# Mutating a minibinder against phosphoheptose isomerase

The target is phosphoheptose isomerase from unclassified Candidatus Saccharibacteria, possibly a single domain of it.

Target sequence: MWAIQEVGQYFIKRGYKIIDIDVLRPWGFYFYFDRQQTKKFVDEFFAGVELKGIDTKLPLQPKVLVFEQGKRLSWQYHGRRAEIWRCITRNCWVMTSDTDMQSSPRTIKFGEVVNSTAGMRHRAGSTDGWGAVAEIWQHTDPSNPSNEEDVVRLQDDYGRK

Starting minibinder, 63 residues: SLREERARKIARFDELMAEMAYLDENPGEGYDEKSKRVKRQIKEITFEILDVRAKIKEEEARQ

A model of the two together, with the target as the first chain:
Amino acid sequence: MWAIQEVGQYFIKRGYKIIDIDVLRPWGFYFYFDRQQTKKFVDEFFAGVELKGIDTKLPLQPKVLVFEQGKRLSWQYHGRRAEIWRCITRNCWVMTSDTDMQSSPRTIKFGEVVNSTAGMRHRAGSTDGWGAVAEIWQHTDPSNPSNEEDVVRLQDDYGRK
Amino acid sequence: SLREERARKIARFDELMAEMAYLDENPGEGYDEKSKRVKRQIKEITFEILDVRAKIKEEEARQ
Repeated sequence: MWAIQEVGQYFIKRGYKIIDIDVLRPWGFYFYFDRQQTKKFVDEFFAGVELKGIDTKLPLQPKVLVFEQGKRLSWQYHGRRAEIWRCITRNCWVMTSDTDMQSSPRTIKFGEVVNSTAGMRHRAGSTDGWGAVAEIWQHTDPSNPSNEEDVVRLQDDYGRK
Repeated sequence: SLREERARKIARFDELMAEMAYLDENPGEGYDEKSKRVKRQIKEITFEILDVRAKIKEEEARQ
């Protein structure tokens, strides 16, 4: 509960409107922000990042993911989007690979940006305590945009498919 | 007081999380409807806790 309140208040204090919450993820939780604030979110967390203009009118899905200590995302990829992350704590790690074989985890620095392109296998978590990343999407095809069901889980600690 | 209100809402959050865990461990007739209701209630109480915490911070800043 503490991380939920701390992270939630951090974004509320910065003027964000939280429009959806999921606290039931086995690895932690996430917040979705108001789509009308997408430009504000991109300007704050992804300044200087070249976002491909596949169609900037498509929802970019501004959200924050929070990883609980000792938990990690599934080893997964998405067919129809890239996920762009900015590490907003000091203790996140990432694995990425062009193949199904898991790589060694790499610690990501506070403020570091990670681009998991469409088809790229990826996994993330925290090294110590809880960790968080800001996330924005880049769709590959404006006529067939990605959604939350666009995921292939290759390995999952929690038995999800 | 706002602090007492927050404590009650956190207790309610804990109850709902336990109910969801029980439903997941003991799926039965009506699981889909019950789980949707509990998940909605968890989301609602989470927003309420965030709102009360913001009010507490405003009260502390005035003192």

Every structure and every change in binding described here comes from computation, not from measurement.

## The target's first helix and nearby strand

The first design puts p.Phe13Met and p.Phe47Tyr into the starting binder, our initial template. Phe13, on binder helix 1, rests against target Met1 and Val23, while Phe47, on helix 2, covers target Ile18, Asp20 and Ile21. For binding to the target, the pair is predicted to be very harmful. No reliable docking emerges, so there are no new contacts to read and neither mutation can be singled out.

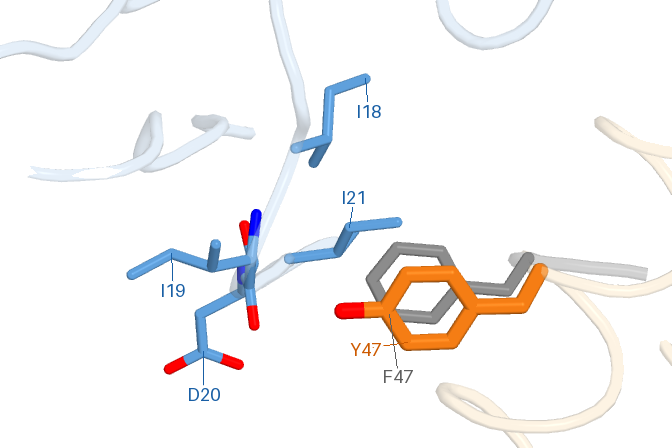
The variant's p.Phe47Tyr is laid onto the earlier pose by target Ile18, Ile19, Asp20 and Ile21, with the old side chain gray, the new one orange and target residues blue. Here and below, any dashes link polar atoms that lie close in one sampled model; only those that persist from model to model count as bonds in the text.

Next is p.Arg53Tyr, on helix 2, where the arginine lies against Gln5 and Gln9 of the target's first helix. If it is applied, predicted binding goes up, and this design becomes the template. Tyrosine keeps both contacts and adds a hydrogen bond to target Glu6. An uncharged polar side chain may simply suit these glutamines better than a long, charged one.

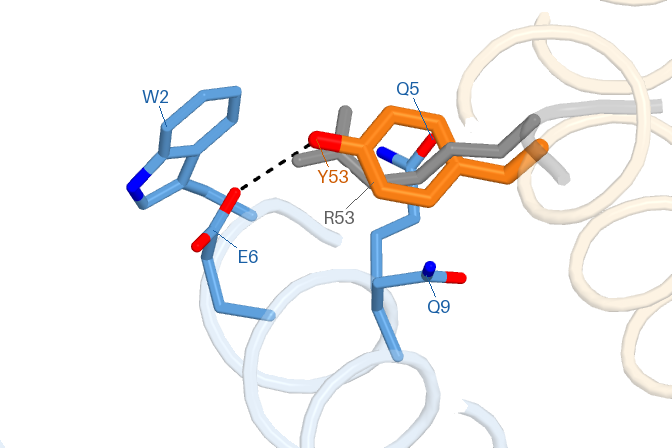
The p.Arg53Tyr site is shown with target Trp2, Gln5, Glu6 and Gln9.

Further back along helix 2 come p.Lys43Pro and p.Thr46Val. Lys43 forms a salt bridge with target Asp20, and Thr46 sits on target Ile21. The pair is computed to be strongly unfavorable. Val46 touches target Ile21 and Val23, but Pro43 only grazes Ile21, and binder Phe47 loses Asp20. I suspect the proline, which removes the salt bridge and lacks the backbone NH a helix needs, though it is not tested alone.

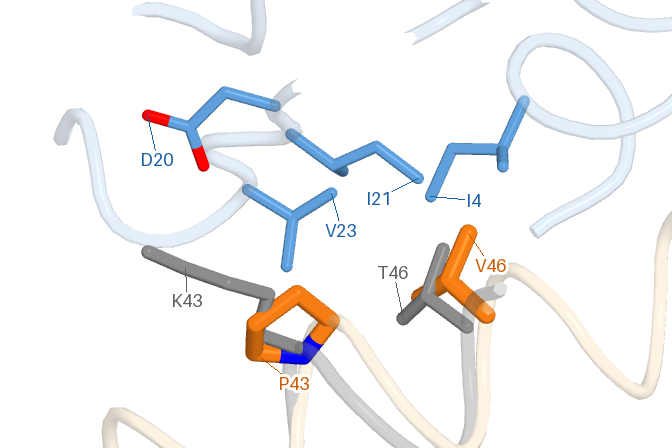
Mutations p.Thr46Val and p.Lys43Pro appear with target Ile4, Asp20, Ile21 and Val23.

## Binder helix 1 and the target's N-terminus

The mutation p.Ile10Val trims a methyl group from a side chain touching target Met1. Should it be adopted, the target is expected to be held about as tightly, and the template stays. Valine still reaches Met1, so the extra carbon seems dispensable.

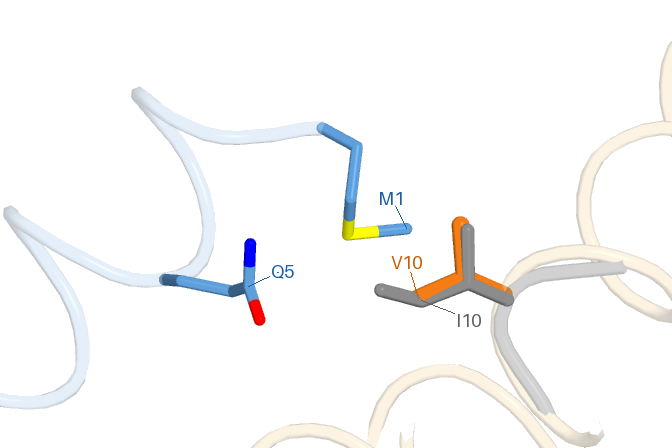
The p.Ile10Val site is shown with target Met1 and Gln5.

One turn along, p.Phe13Leu replaces the ring that spans target Met1 and Val23. In this variant, the modelled interaction is greatly weakened. Leucine keeps Met1 but not Val23, and binder Ile49 also loses Met1. In this pose, the smaller side chain apparently leaves the hydrophobic cluster underfilled.

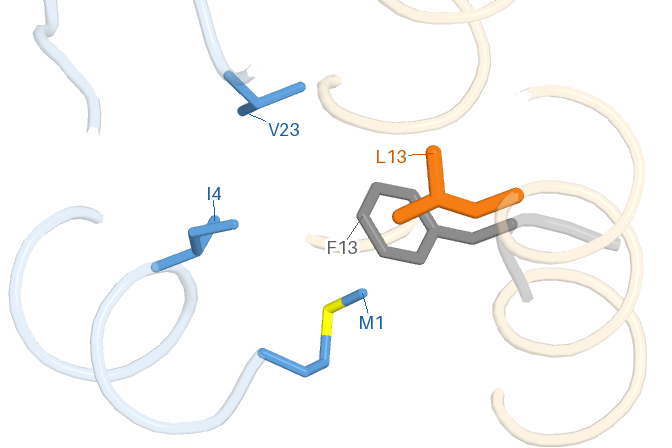
Mutation p.Phe13Leu appears with target Met1, Ile4 and Val23.

With p.Phe13Arg, the same ring on target Met1 and Val23 gives way to a charged chain. For binding, this is predicted to be severely harmful. The binder finds no dependable placement, plausibly because a charge is costly to bury among nonpolar groups.

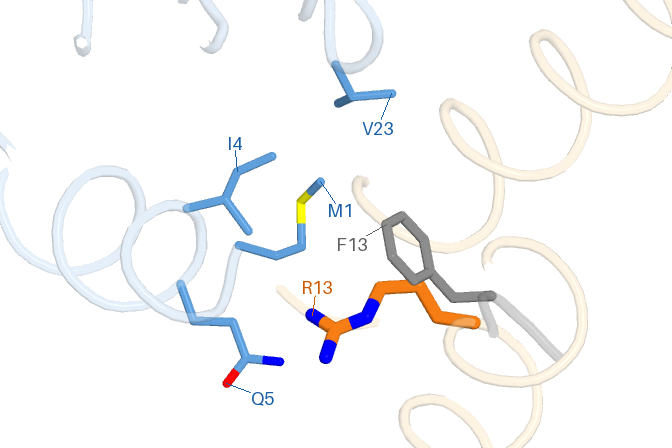
Mutation p.Phe13Arg appears with target Met1, Ile4, Gln5 and Val23.

## Along the two binder helices

On helix 2, p.Leu50Val is combined with p.Lys57Tyr. Leu50 reaches target Ile4 and Phe31, and Lys57 leans on target Gln9. If both are applied, computed binding drops sharply. The binder shifts, putting Val50 on target Ile12 and Ile18 and Tyr57 on target Lys13. Binder Phe13 and Asp14 pick up target Trp2, but helix 1 gives up contacts with Met1 and Gln5. Valine's shorter reach could be responsible, although the tyrosine may contribute too.

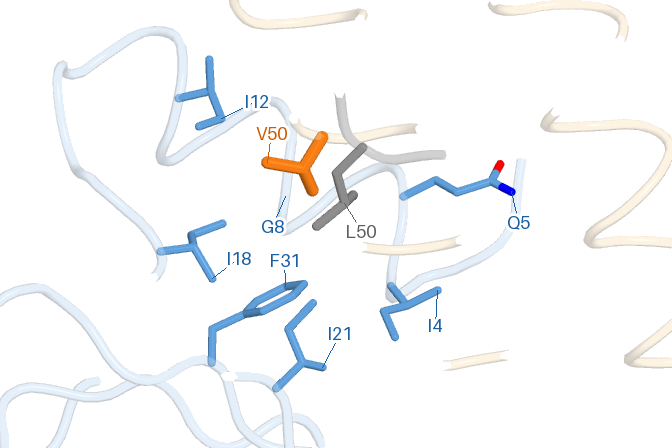
The p.Leu50Val site is shown with target Ile4, Gln5, Gly8, Ile12, Ile18, Ile21 and Phe31.

The next design pairs p.Ile10Met, at the contact with target Met1, with p.Lys39Glu, where the helix 2 lysine lies on target Leu24. The prediction for this pair is unfavorable. Met10 only brushes target Gln5, and binder Phe13 trades target Met1 and Val23 for Trp2 and Ile4. Glu39 touches target Val23 and Leu24 but brings its negative charge close to Asp22. Either that repulsion or the rearranged packing could explain the loss.

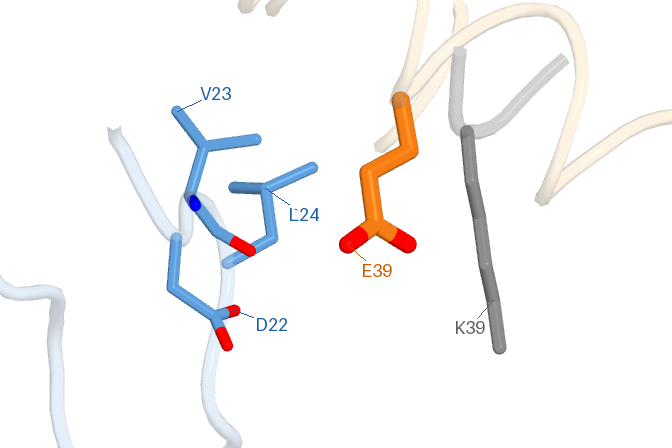
Mutation p.Lys39Glu appears with target Asp22, Val23 and Leu24.

Early in helix 1, p.Arg6His changes a residue that hydrogen bonds to target Gln5. Should it be adopted, the target is predicted to be held more tightly, so this becomes the template. Histidine makes a hydrogen bond to the same glutamine, and the contacts alone do not explain the gain. Perhaps a shorter side chain gives up less freedom in making it.

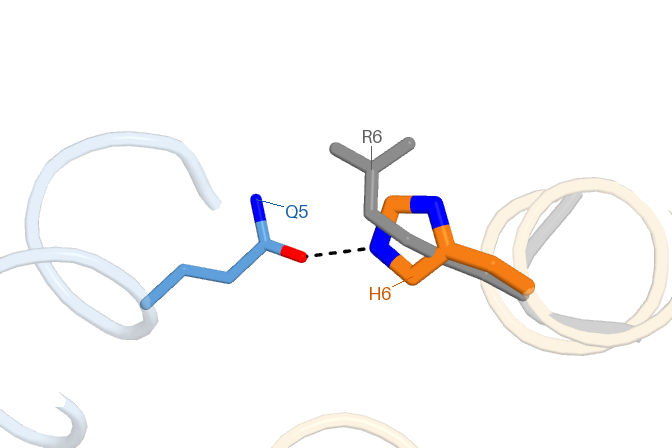
The p.Arg6His site is shown with target Gln5.

Then come p.Tyr53Ser and p.Lys57His. Tyr53 engages target Gln5, Glu6 and Gln9, and Lys57 also touches Gln9. In this variant, the computed interaction is weakened. Ser53 hydrogen bonds to Gln5, while His57 and the backbone of binder Leu50 engage Gln9. However, Leu50 loses target Phe31 and binder Phe47 loses target Ile19. The lost packing may outweigh the polar gains, but I cannot assign it to either mutation.

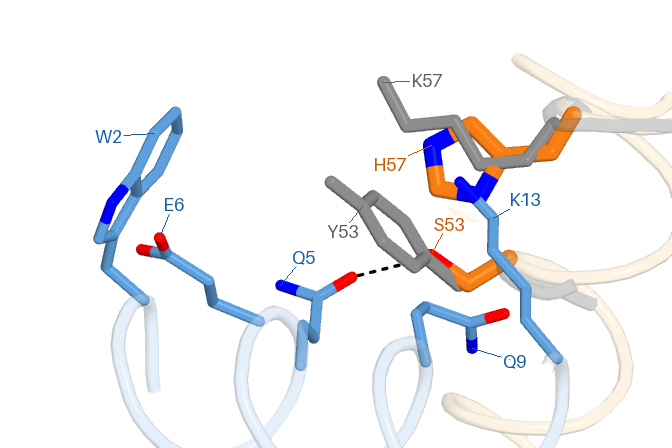
Mutations p.Tyr53Ser and p.Lys57His appear with target Trp2, Gln5, Glu6, Gln9 and Lys13.

## The surface of binder helix 1

Now p.Ile10Val returns in the His6 template, where the isoleucine still touches target Met1. For binding, it is predicted to be essentially inconsequential and is not kept. Valine again holds the contact, suggesting that either branched side chain serves in this pose.

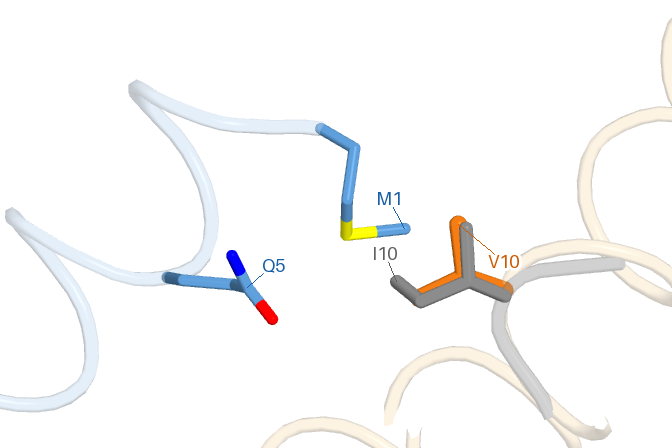
Mutation p.Ile10Val appears in the His6 template with target Met1 and Gln5.

The mutation p.Glu15Arg reverses the charge of a residue with no stable target contact. If it is applied, expected binding stays about flat, and the template is unchanged. Arginine finds no partner either, presumably being too far away for its charge to matter.

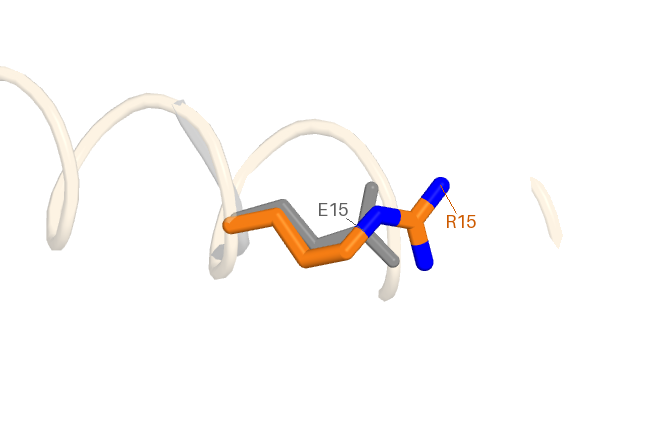
The p.Glu15Arg site has no target residue near enough to draw.

With p.Ala21Lys, a long, charged chain replaces an alanine that also makes no lasting contact. The computed effect on binding is negligible, and the mutation is left behind. Lysine likewise stays clear of the target, as one would expect outside the interface.

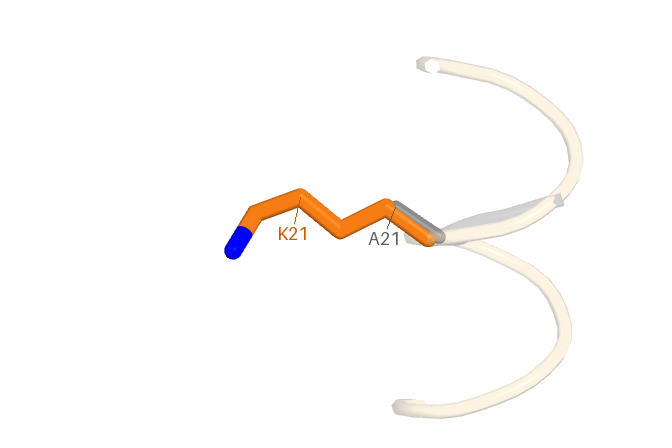
The p.Ala21Lys site is shown with no target residue in range.

Next door, p.Met20Asn alters a side chain resting on target Leu24. Should it be adopted, the modelled grip on the target is much the same, so the template keeps methionine. Asparagine scarcely reaches Leu24, which suggests this peripheral contact contributes little.

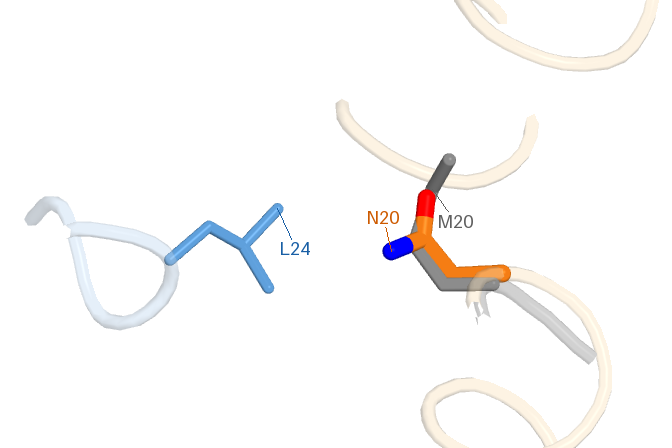
Mutation p.Met20Asn appears with target Leu24.

## Around target Trp2, Gln5 and Gln9

The mutation p.Tyr53Asn removes the ring that lies on target Gln5 and Gln9 and hydrogen bonds to Glu6. In this variant, the predicted interaction is roughly preserved, and Tyr53 stays in the template. Asparagine touches only Gln5. Neither the ring nor the Glu6 bond therefore looks essential, and the earlier gain may owe more to losing arginine.

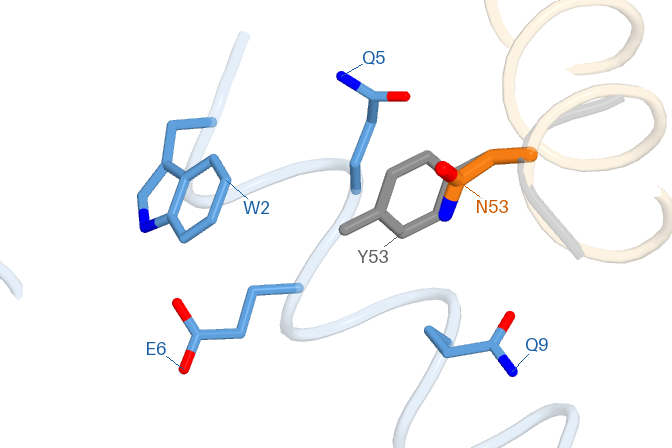
The p.Tyr53Asn site is shown with target Trp2, Gln5, Glu6 and Gln9.

The next design combines p.Phe13Leu with p.Lys57Met. Phe13 is still on target Met1 and Val23, and Lys57 on target Gln9. For binding, the combination is predicted to be beneficial, and it becomes the template.

The binder settles into a different pose. Leu13 lies against target Trp2, binder Asp14 hydrogen bonds to that tryptophan, and Met57 just grazes target Lys13. Binder His6 moves from target Gln5 to Gln9, Ile10 moves from Met1 to Gln5, and Met17 leaves Leu24. Leucine fared very poorly in the earlier template with Arg6 and Lys57, so its value seems to depend on the surrounding sequence and the resulting pose.

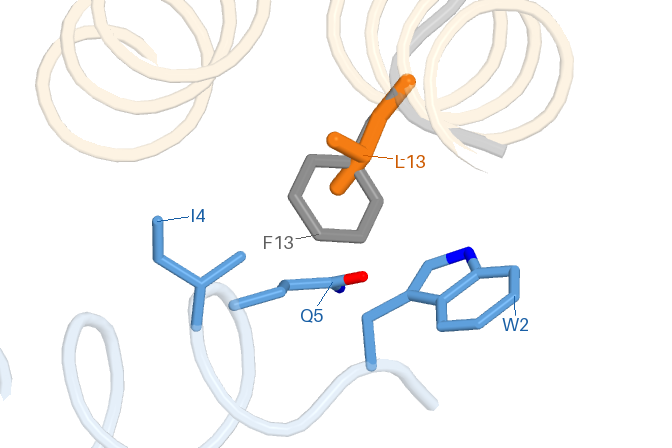
Mutation p.Phe13Leu appears with target Trp2, Ile4 and Gln5, the old binder laid onto the new pose.

Next, p.Ser1Gly changes the binder's N-terminal residue, which has no stable target contact, and p.Leu13Trp enlarges the side chain on target Trp2. If both are applied, predicted binding falls steeply. Gly1 stays free, while Trp13 meets target Met1 and the binder slides back toward its former contacts. Binder His6 returns to target Gln5, and Asp14 loses its bond to Trp2. The bulky indole is the likelier cause, though it is not isolated here.

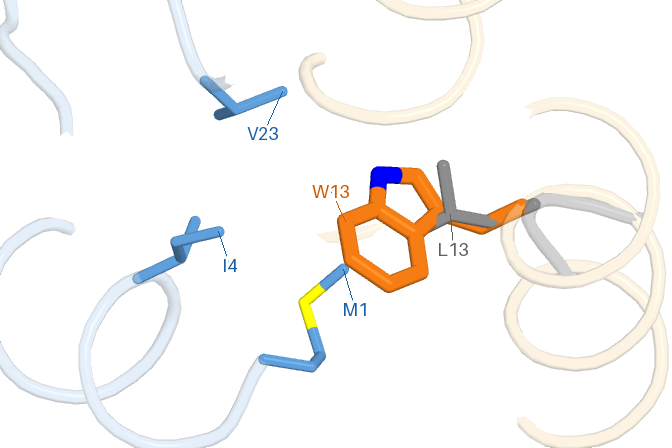
Mutation p.Leu13Trp appears with target Met1, Ile4 and Val23, the old binder laid onto the new pose.

On its own, p.Leu13Phe restores the original ring in place of the leucine on target Trp2, keeping Met57. The computed result is strongly unfavorable. Phenylalanine touches target Trp2, Ile4 and Gln5, and binder Leu50 regains target Phe31, yet both His6 and Leu50 lose target Gln9. The ring may pry the binder away from that glutamine. This shows that leucine matters in the Met57 template, and that a residue can touch more of the target while the design does worse.

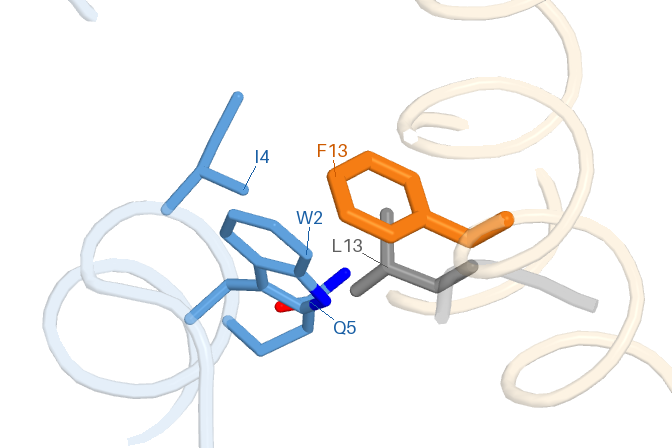
The p.Leu13Phe site is shown with target Trp2, Ile4 and Gln5.

On helix 2, p.Thr46Asn changes a residue nestled against target Ile4 and Ile21. Should it be adopted, the target is expected to be held far more weakly. Asparagine keeps Ile4 and gains side-chain and backbone hydrogen bonds with target Gln5, but leaves Ile21. Binder Ile49 and Leu50 also pick up Gln5, while Ile10 loses it and His6 loses target Gln9. An amide is probably a poor substitute for threonine's compact, partly nonpolar branch between two isoleucines.

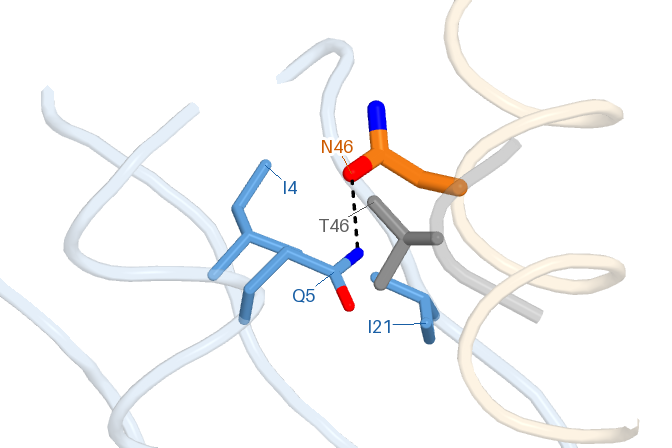
Mutation p.Thr46Asn appears with target Ile4, Gln5 and Ile21.

## The whole interface

The best design overall carries p.Arg6His, p.Phe13Leu, p.Arg53Tyr and p.Lys57Met. It is predicted to bind far better than the starting binder, and its interface is modelled with confidence.

Final sequence: SLREEHARKIARLDELMAEMAYLDENPGEGYDEKSKRVKRQIKEITFEILDVYAKIMEEEARQ

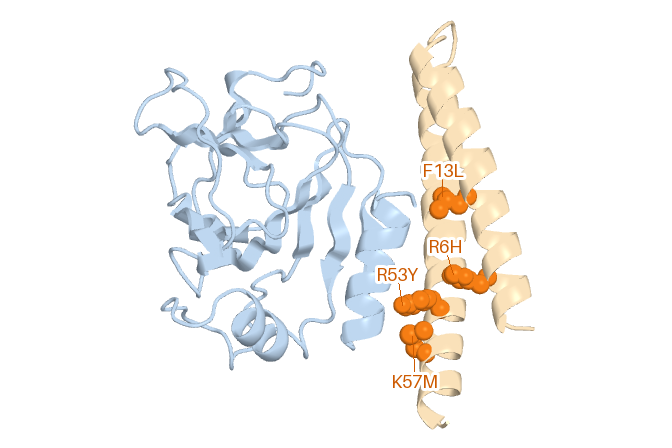
The final complex has the target in pale blue and the binder in pale orange, with side chains that differ from the start as orange spheres.

The predictions favor a largely nonpolar face on binder helix 2. Thr46 sits on target Ile4 and Ile21, Phe47 on Ile18, Asp20 and Ile21, and Leu50 on Gly8, Gln9 and Ile12. Beside them, binder Lys43 pairs with target Asp20 and Lys39 lies on Val23 and Leu24, so positive charge looks well suited to this acidic stretch. Asparagine at 46 is disfavored. Proline at 43, glutamate at 39, tyrosine at 47 and valine at 50 also look risky, though each appears only in a double mutant.

Along the target's first helix, the predictions prefer mostly uncharged polar side chains to arginine: histidine at binder position 6, and tyrosine or asparagine at 53. In the final pose both His6 and Tyr53 engage target Gln9, with Ile10 on Gln5. Binder positions 15, 20 and 21 tolerate the changes tried.

Binder position 13 is favored as a hydrophobic residue sized to the pose. Phenylalanine suits the original contact with target Met1 and Val23, whereas leucine, with His6 and Met57 present, suits the preferred pose, joining binder Asp14 and Met17 around target Trp2. The predictions argue against charge at 13, against an aromatic ring there in the final pose, and against trading established packing for extra hydrogen bonds.